The target is tRNA wybutosine-synthesizing protein 5, possibly only one domain of it.

Target sequence: MAEQRLPVPRLRGVSREQFMEHLYPQRKPLVLEGLDLGSCTSKWTVDYLSQVGGTKEVKIHVAAVPQMDFISKNFVYRTLPFNKLVQRAAEETHKEFFISEDEKYYLRSLGEDPRKDVADIRQQFPSLGGDITFPMFFREEQFFSSVFRISSPGLQLWTHYDVMDNFLIQVTGKKRITLFNPRDAQYLYLSGSKSEVLNIDSPDLDKYPLFPKARRYECSLEAGDVLFIPALWFHNVVSEEFGVGVNIFWKHLPSECYDTTDTYGNKDPVAASRAVQILDRALKTLAELPEEYRDFYARQMVLRIQDKAYSKNFE

Starting minibinder, the first working design: MKFFSDDDDESRRRSYQETFKLEFKFFLKRLKRYLAKGGNNEEEILRAFRQFMKDLLEEFEFLELEREF

Backbone model:
């Protein structure tokens, strides 16, 4: 068993300048402790969130099992008022008419009009926005979105990467986070941006024999912690308690590298998407050849990609 | 490794089929709980079926939006 488990570094007292000049360029996950996040860490109880967050409708995930699967989808969507979502996510069992006793709830908030608007919780929930201070450890023009993450206890979110940098602010509750290095993508059995390996704690090694080769970076987040997740780093999140988190996303690359229609923040950079489309056409053309010739030229194409596109100095 | 999607139209059809199956499973689980607690009111059951259809149609609409993500 060649499984590696590495801790995510944890630092206190990090200034904006120290982060931007010395930590951010390393492009590695980092837990920032002790940042001044405002009053949210003390104020955001279930009752307060319900009263102050009000009845704004939110699109939510409802799951019957703890391990959510976004590839084969084992959850449904519902629309609930924000206050009702918070109350149900905090309950371990439900007594309300005609709902399951043990169903679980997950909110990743969307913009007002998801086709046109990026999410920004400070604008969408102004009273709650006054309670939180975002660590703006990036240039303001890089800001993309901010979203609530509110989850029932015990939910495990699927392993995936994001195309933008983000801070995961743990306002209340506890999370266990597992991250995987982008260089280990080949071991994660990807379907788009998501890994097919659902149970990363006890994976099916008959089905996923390469998975143990992926280097695991682990941390726990408690109220007040902020995790930096660089773009392209894979992550899996377990909510160990009912809790409230906030993600702040920002653009690492110049804005023109990103898809201008992407209000959700999950579309690959334009050049990457175009390159994949060109590759798909090349593969279609290659499939016109008999198998022996196709295999021969496919292997040469892989060698050219390795020679021309791979970084030589990564360790 | 990132795969391109070979599953465009077929994946969409399977997504709607799998969504319907999952929604129906949720509905049946909720109905089972209602009956186990002594529920037997026909108007409540009919209202539950109407809500199921409403939820399903709203989810299909959201899945179209989700594909744009």
């Amino acid at each position: 068993m060649a499984e590696q488990r590495l801790p995510v570094p944890r630092l206190r007292g990090v200034s904006r300048e120290q982060f931007m000049e010395h930590l951010y360029p390393q492009r590695k996950p980092l837990v920032l402790e002790g940042l001044d996040l405002g009053s949210c860490t003390s104020k955001w109880t279930v009752d307060y969130l319900s009263q102050v967050g009000g009845t704004k409708e939110v699109k939510i995930h409802v799951a019957a099992v703890p391990q959510m699967d976004f590839i084969s989808k084992n959850f449904v969507y519902r629309t609930l008022p924000f206050n009702k979502l918070v109350q149900r996510a905090a309950e371990e069992t439900h007594k309300e008419f005609f709902i399951s006793e043990d169903e679980k709830y997950y909110l990743r908030s969307l913009g007002e009009d998801p086709r046109k608007d990026v999410a920004d919780i400070r604008q969408q929930f102004p009273s709650l926005g006054g309670d939180i201070t975002f660590p703006m450890f990036f240039r303001e023009e890089q800001f993309f979105s901010s979203v609530f993450r509110i989850s029932s206890p015990g939910l495990q979110l699927w392993t995936h990467y994001d195309v933008m940098d983000n801070f995961l602010i743990q306002v209340t509750g506890k999370k266990r986070i597992t991250l995987f290095n982008p260089r280990d993508a080949q071991y994660l059995y990807l379907s788009g941006s998501k890994s097919e390996v659902l149970n990363i704690d006890s994976p099916d090694l008959d089905k996923y024999p390469l998975f143990p080769k992926a280097r695991r970076y682990e941390c726990s987040l408690e109220a007040g912690d902020v995790l930096f997740i660089p773009a392209l780093w894979f992550h899996n999140v377990v909510s160990e308690e009912f809790g409230v988190g906030v993600n702040i996303f920002w653009k690492h690359l110049p804005s023109e590298c990103y898809d201008t229609t992407d209000t959700y923040g999950n579309k690959d950079p334009v050049a990457a998407s175009r390159a994949v489309q060109i590759l798909d056409r090349a593969l279609k053309t290659l499939a016109e050849l008999p198998e022996e010739y196709r295999d021969f030229y496919a292997r040469q194409m892989v060698l050219r990609i390795q020679d021309k596109a791979y970084s030589k100095n990564f360790e | 490794m990132k795969f391109f999607s070979d599953d465009d139209d077929e994946s969409r059809r399977r997504s709607y089929q799998e969504t319907f199956k999952l929604e129906f499973k949720f509905f049946l689980k909720r109905l089972k709980r209602y009956l186990a607690k002594g529920g037997n009111n026909e108007e409540e059951i009919l209202r539950a079926f109407r809500q199921f259809m409403k939820d399903l149609l709203e989810e299909f609409e959201f899945l179209e939006l989700e594909r744009e993500f």

Every verdict on binding below comes from a computed score of a modelled interface, and the structures are computed too; nothing here is measured.

## Step 1: E66A

Q: Can you tell me whether E66A, on the binder's second helix, improves or worsens predicted binding to the target?

A: It worsens it, by prediction, so the working design stays as it is. E66 forms a salt bridge with the target's K73, and it both hydrogen-bonds to and packs against Y77. The model can't place A66 with confidence. Alanine has neither charge nor hydrogen-bonding side chain, so the likely cost is the lost partnership with K73 and Y77.

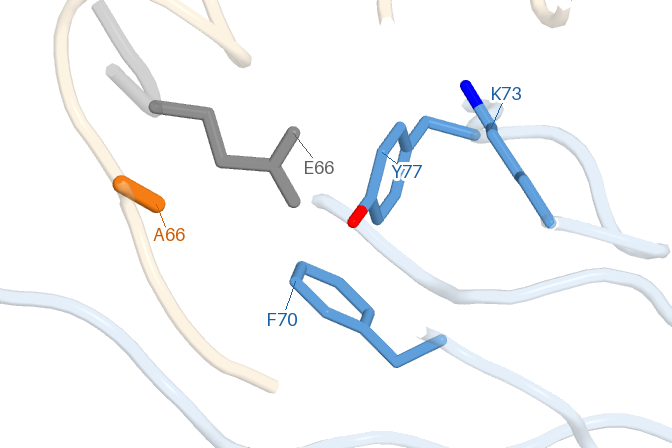
Close-up of E66A, with the old side chain in gray, the new one in orange and the target's F70, K73 and Y77 in blue. Each close-up shows one of several predicted models, with close polar atoms joined by dashes; the text goes by what most predictions agree on, which may be fewer bonds.

## Step 2: E59V and L65F

Q: Is there any predicted binding benefit from making E59V and L65F together, both on helix 2?

A: None; the pair is a predicted liability, and the working design is unchanged. E59 packs on the target's V76 and Y77, and its side chain hydrogen-bonds to the backbone of Y77. V59 keeps only the packing on Y77. F65 holds L65's contacts with P114 and R115 and adds Y264. The binder also shifts, and F26 loses V62 and A63. Valine's inability to make that hydrogen bond probably hurts, but the two mutations can't be separated here.

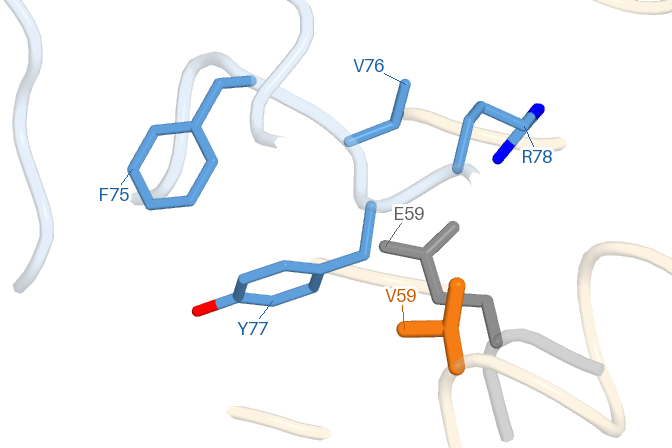
Close-up of E59V, with the target's F75, V76, Y77 and R78.

## Step 3: E68K

Q: Would the E68K variant, changed near the end of helix 2, bind the target weaker than the working design, or stronger?

A: Weaker, most likely, so the mutation is not kept. E68 forms a salt bridge with the target's R115. K68 has no steady contact with the target, and the pose moves. The binder's R14 gains a hydrogen bond to the backbone of F75, while E59 loses its packing on V76. The simplest inference is charge: lysine is positive, like R115, so an attraction is exchanged for a repulsion.

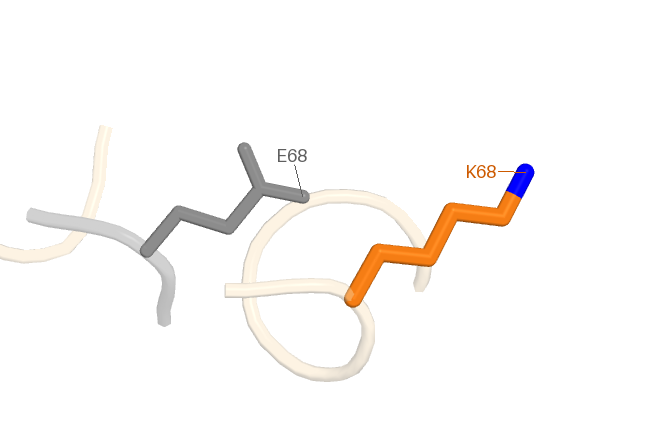
Close-up of E68K, with the old binder laid onto the new pose; no target residue is close enough to be drawn.

## Step 4: F26H

Q: Is it correct to say that the F26H variant, altered on helix 1, outperforms the working design in predicted binding?

A: Incorrect; it is predicted to underperform, and F26 stays. This phenylalanine packs against the target's V62, A63, A64 and V76, a distinctly greasy patch. The model gives H26 no reliable position. Histidine is also a ring, but a more polar one, which probably makes it a poorer match for these nonpolar neighbors.

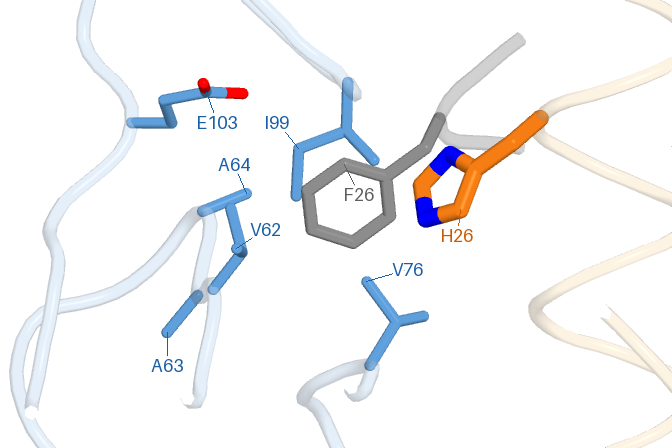
Close-up of F26H, with the target's V62, A63, A64, V76, I99 and E103.

## Step 5: E18N and E58D

Q: Do E18N on helix 1 and E58D on helix 2, made together, reduce the binder's predicted affinity for the target?

A: No, predicted affinity seems to increase, and both mutations enter the working design. Neither glutamate has a steady contact with the target beforehand. Afterwards N18 lies only at the edge of K73, and D58 only at the edge of K59. Elsewhere, the binder's L63 begins to pack on Y77. These small changes don't clearly explain the gain, and nothing shows which mutation deserves the credit.

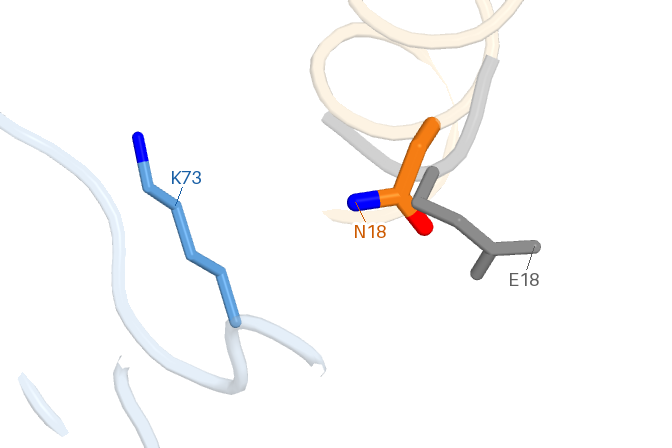
Close-up of E18N, with the target's K73.

## Step 6: L22W and A48S

Q: Do L22W on helix 1 and A48S on helix 2, made together, help or hurt predicted binding?

A: They hurt, and by a large predicted margin; the working design keeps L22 and A48. L22 packs on the target's N74, F75 and V76. W22 packs on K73 and N74 and hydrogen-bonds to the backbone of K73, but it no longer touches F75 or V76. S48 loses A48's packing on F98. The pose shifts, costing F26 its contacts with V62 and A63. Tryptophan's bulk may be what spoils the fit, though the serine could share the blame.

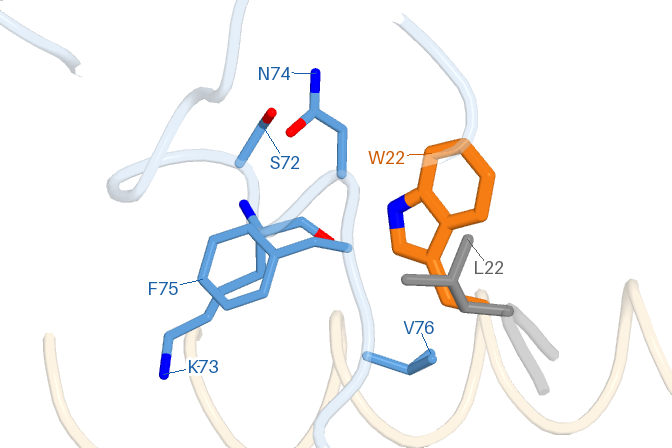
Close-up of L22W, with the target's S72, K73, N74, F75 and V76.

## Step 7: L22Y

Q: Can you tell me whether L22Y, this time made alone, improves or worsens predicted binding to the target?

A: It worsens it, by prediction, and leucine remains in the working design. Y22 packs on the target's K73 and N74, giving up L22's contacts with F75 and V76. The binder's F69 gains packing on L110, which evidently isn't enough to compensate in the prediction. Tyrosine is larger and more polar than leucine, so it is probably less at home beside F75 and V76.

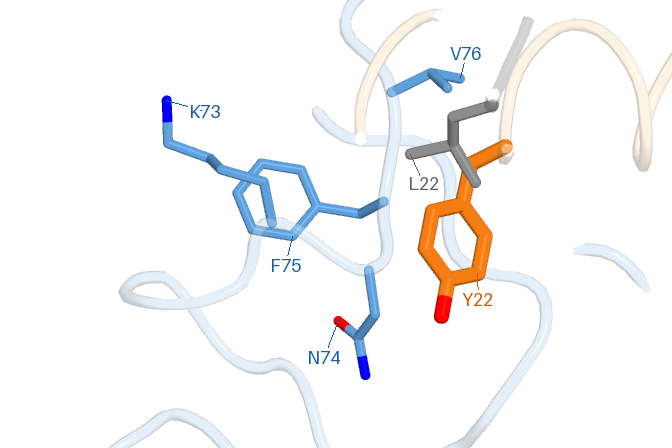
Close-up of L22Y, with the target's K73, N74, F75 and V76.

## Step 8: L22F and L65K

Q: Is there any predicted binding benefit from L22F on helix 1 combined with L65K on helix 2?

A: None; the pair is a large predicted liability, and neither mutation is carried forward. L22 packs on the target's N74, F75 and V76, and L65 on P114 and R115. The model can't settle either replacement into a trustworthy position. Lysine brings a positive charge close to the positive R115, which probably works against binding, but the share owed to F22 is unknown.

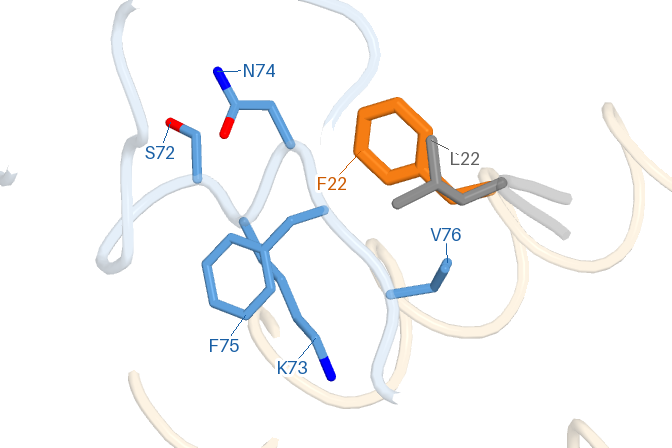
Close-up of L22F, with the target's S72, K73, N74, F75 and V76.

## Step 9: L22H and F69L

Q: Would a variant with L22H on helix 1 and F69L in the tail loop bind the target weaker than the working design, or stronger?

A: Much weaker, most likely, so the working design stands. H22 packs on the target's N74 and hydrogen-bonds to the backbone of K73, but loses F75 and V76. L69 keeps F69's packing on Y264 and adds P114. Farther along helix 1, K29 and R33 both lose their packing on S100. Polar histidine probably suits the greasy side of this site less well than leucine; the effect of F69L can't be isolated.

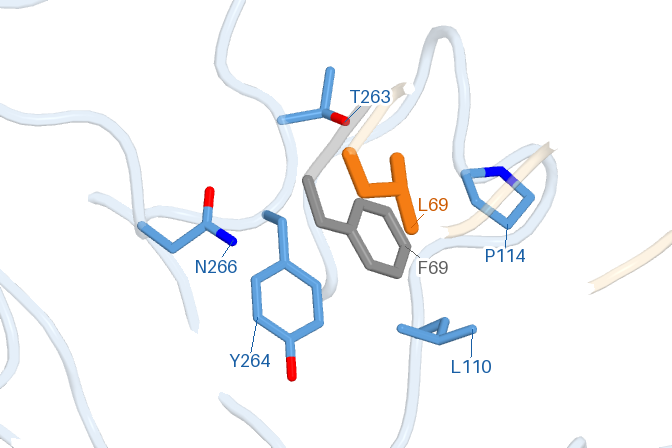
Close-up of F69L, with the target's L110, P114, T263, Y264 and N266.

## Step 10: F62I

Q: Is it correct to say that the F62I variant, changed on helix 2, outperforms the working design in predicted binding?

A: Incorrect; it is predicted to underperform badly, and F62 is retained. F62 packs on the target's K59, Y77 and L110. I62 keeps K59 and Y77 but not L110. The binder's L63 also loses Y77, while R47 gains packing on F97 and E68 on R115. With contacts both lost and gained, the modelled interface doesn't account for so large a drop.

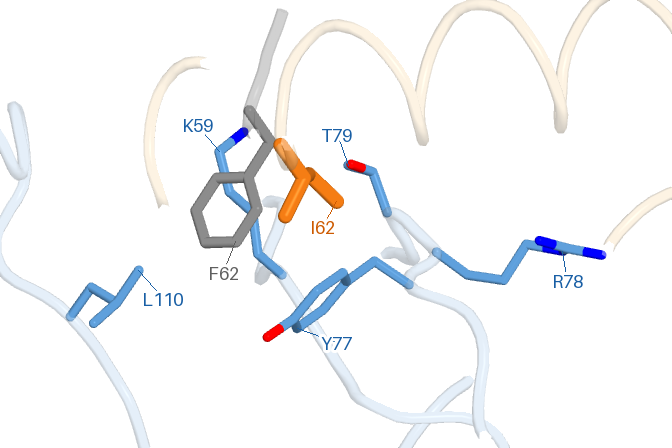
Close-up of F62I, with the target's K59, Y77, R78, T79 and L110.

## Step 11: R30A and F69Q

Q: Do R30A on helix 1 and F69Q in the tail loop, made together, reduce the binder's predicted affinity for the target?

A: Yes, predicted affinity seems to decrease, and the working design keeps R30 and F69. R30 forms a salt bridge with the target's E103 and packs on F98, I99 and S100, despite sitting near the like-charged R78. A30 has no steady contact. Q69 only grazes Y264 and N266, where F69 packs on Y264. The pose shifts too, and F26 loses V62, A63 and A64. Losing the charge pair with E103 is a plausible cause, but not a proven one, since F69 changes as well.

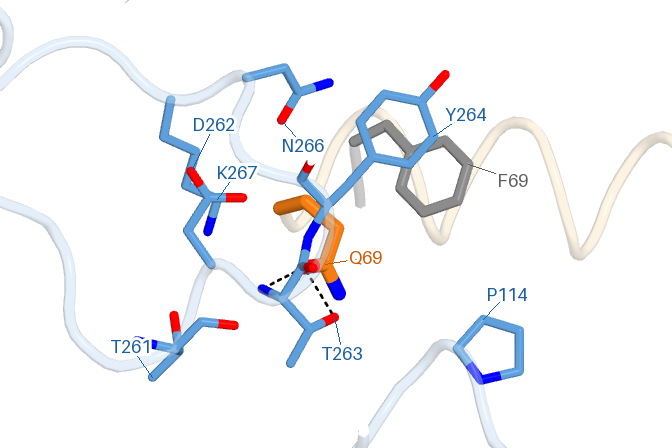
Close-up of F69Q, with the target's P114, T261, D262, T263, Y264, N266 and K267.

## Step 12: F62G

Q: Does F62G, which removes the whole side chain at this helix 2 position, help or hurt predicted binding?

A: It helps, by prediction, and G62 joins the working design. F62's packing on the target's K59, Y77 and L110 shrinks to a faint touch on Y77. The binder resettles: F26 gains I99, R33 packs on F97, and R30 hydrogen-bonds to the backbone of F97. In exchange, L22 loses N74, E23 loses V76 and F26 loses V62. The new pose may suit the rest of the interface better, but the contacts alone don't establish why glycine gains where isoleucine fails.

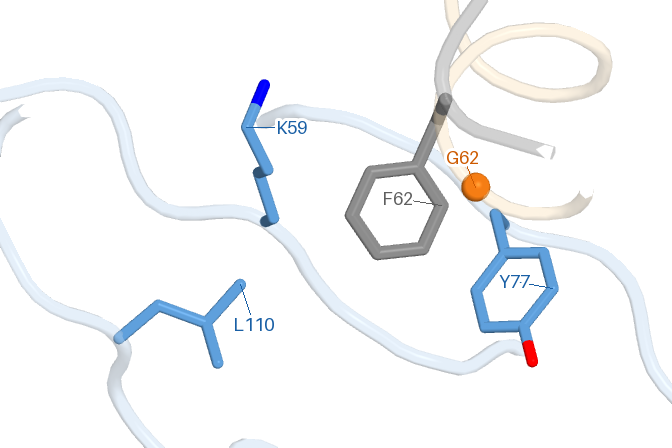
Close-up of F62G, with the target's K59, Y77 and L110.

## Step 13: S5G and E59S

Q: Can you tell me whether S5G, in the loop near the start of the chain, and E59S, on helix 2, together improve or worsen predicted binding?

A: They improve it, by prediction, and both are carried forward. Residue 5 has no steady contact with the target before or after. In the current pose, E59 forms salt bridges with K73 and R78, packs on V76 and hydrogen-bonds to the backbone of Y77. S59 gives up the salt bridges but keeps that hydrogen bond and packs on Y77. The pose shifts again: N18 now hydrogen-bonds to the backbone of K73, and L22 packs on N74 and F75. Serine's small polar side chain probably suits this spot, but the credit belongs to the pair.

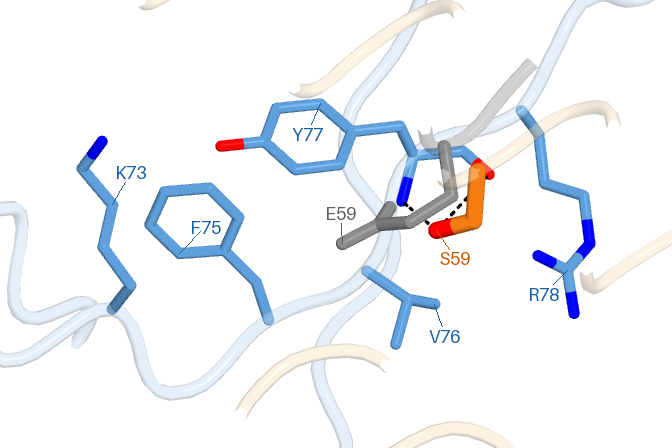
Close-up of E59S, with the target's K73, F75, V76, Y77 and R78.

## Step 14: D55N

Q: Is there any predicted binding benefit from D55N on helix 2?

A: None; it is a predicted liability, and D55 stays. D55 packs on the target's R78 and forms a salt bridge with it. N55 still packs on R78, but the salt bridge is gone. The two side chains are nearly the same size, so the lost negative charge is the likeliest reason.

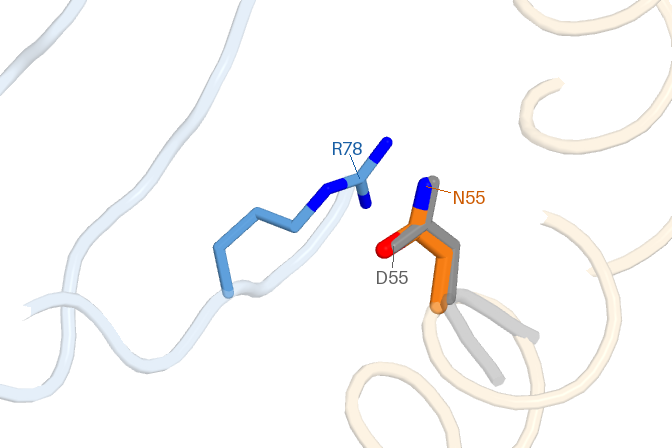
Close-up of D55N, with the target's R78.

## The final design

Q: Which design is predicted to be best overall?

A: The working design from step 13, which carries E18N, E58D, F62G, S5G and E59S. It is predicted to bind far better than the starting design.

Final sequence: MKFFGDDDDESRRRSYQNTFKLEFKFFLKRLKRYLAKGGNNEEEILRAFRQFMKDLLDSFEGLELEREF

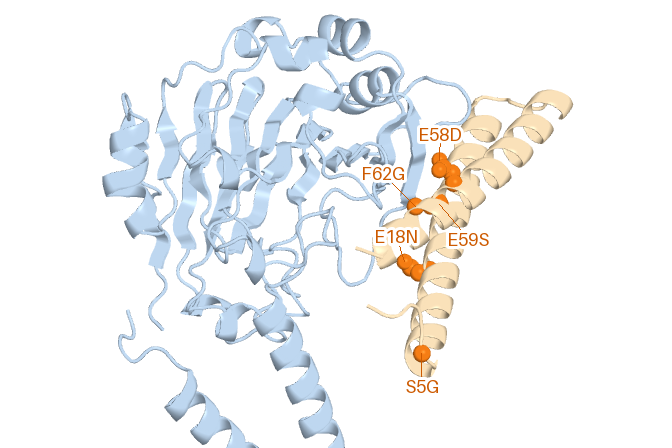
The whole final complex, with the target in pale blue, the binder in pale orange and the side chains that differ from the start as orange spheres.

## What this target wants

Q: What do the predictions favor in a binder for this target?

A: They favor a greasy core on helix 1 flanked by well-placed charges. Position 22 favors leucine against N74, F75 and V76: tyrosine alone does worse, and tryptophan, phenylalanine and histidine each lose in company with another mutation. Position 26 favors phenylalanine over histidine against V62, A63, A64 and V76.

Helix 2 needs negative charge facing the target's basic residues: D55 for R78, E66 for K73, and E68 for R115. On helix 1, R30 pairs with E103 and is probably worth keeping, though it was only tested alongside F69.

Position 59 seems to favor a small polar side chain that reaches the backbone of Y77, and position 62 favors glycine over phenylalanine or isoleucine, for reasons the contacts leave open. N18 and D58 arrive together, so their separate worth is unknown, but in the final model N18 hydrogen-bonds to the backbone of S72 and K73, and D58 to T79.

What to avoid is positive charge near R115, loss of the acids that meet K73 and R78, and bulky or polar replacements for L22.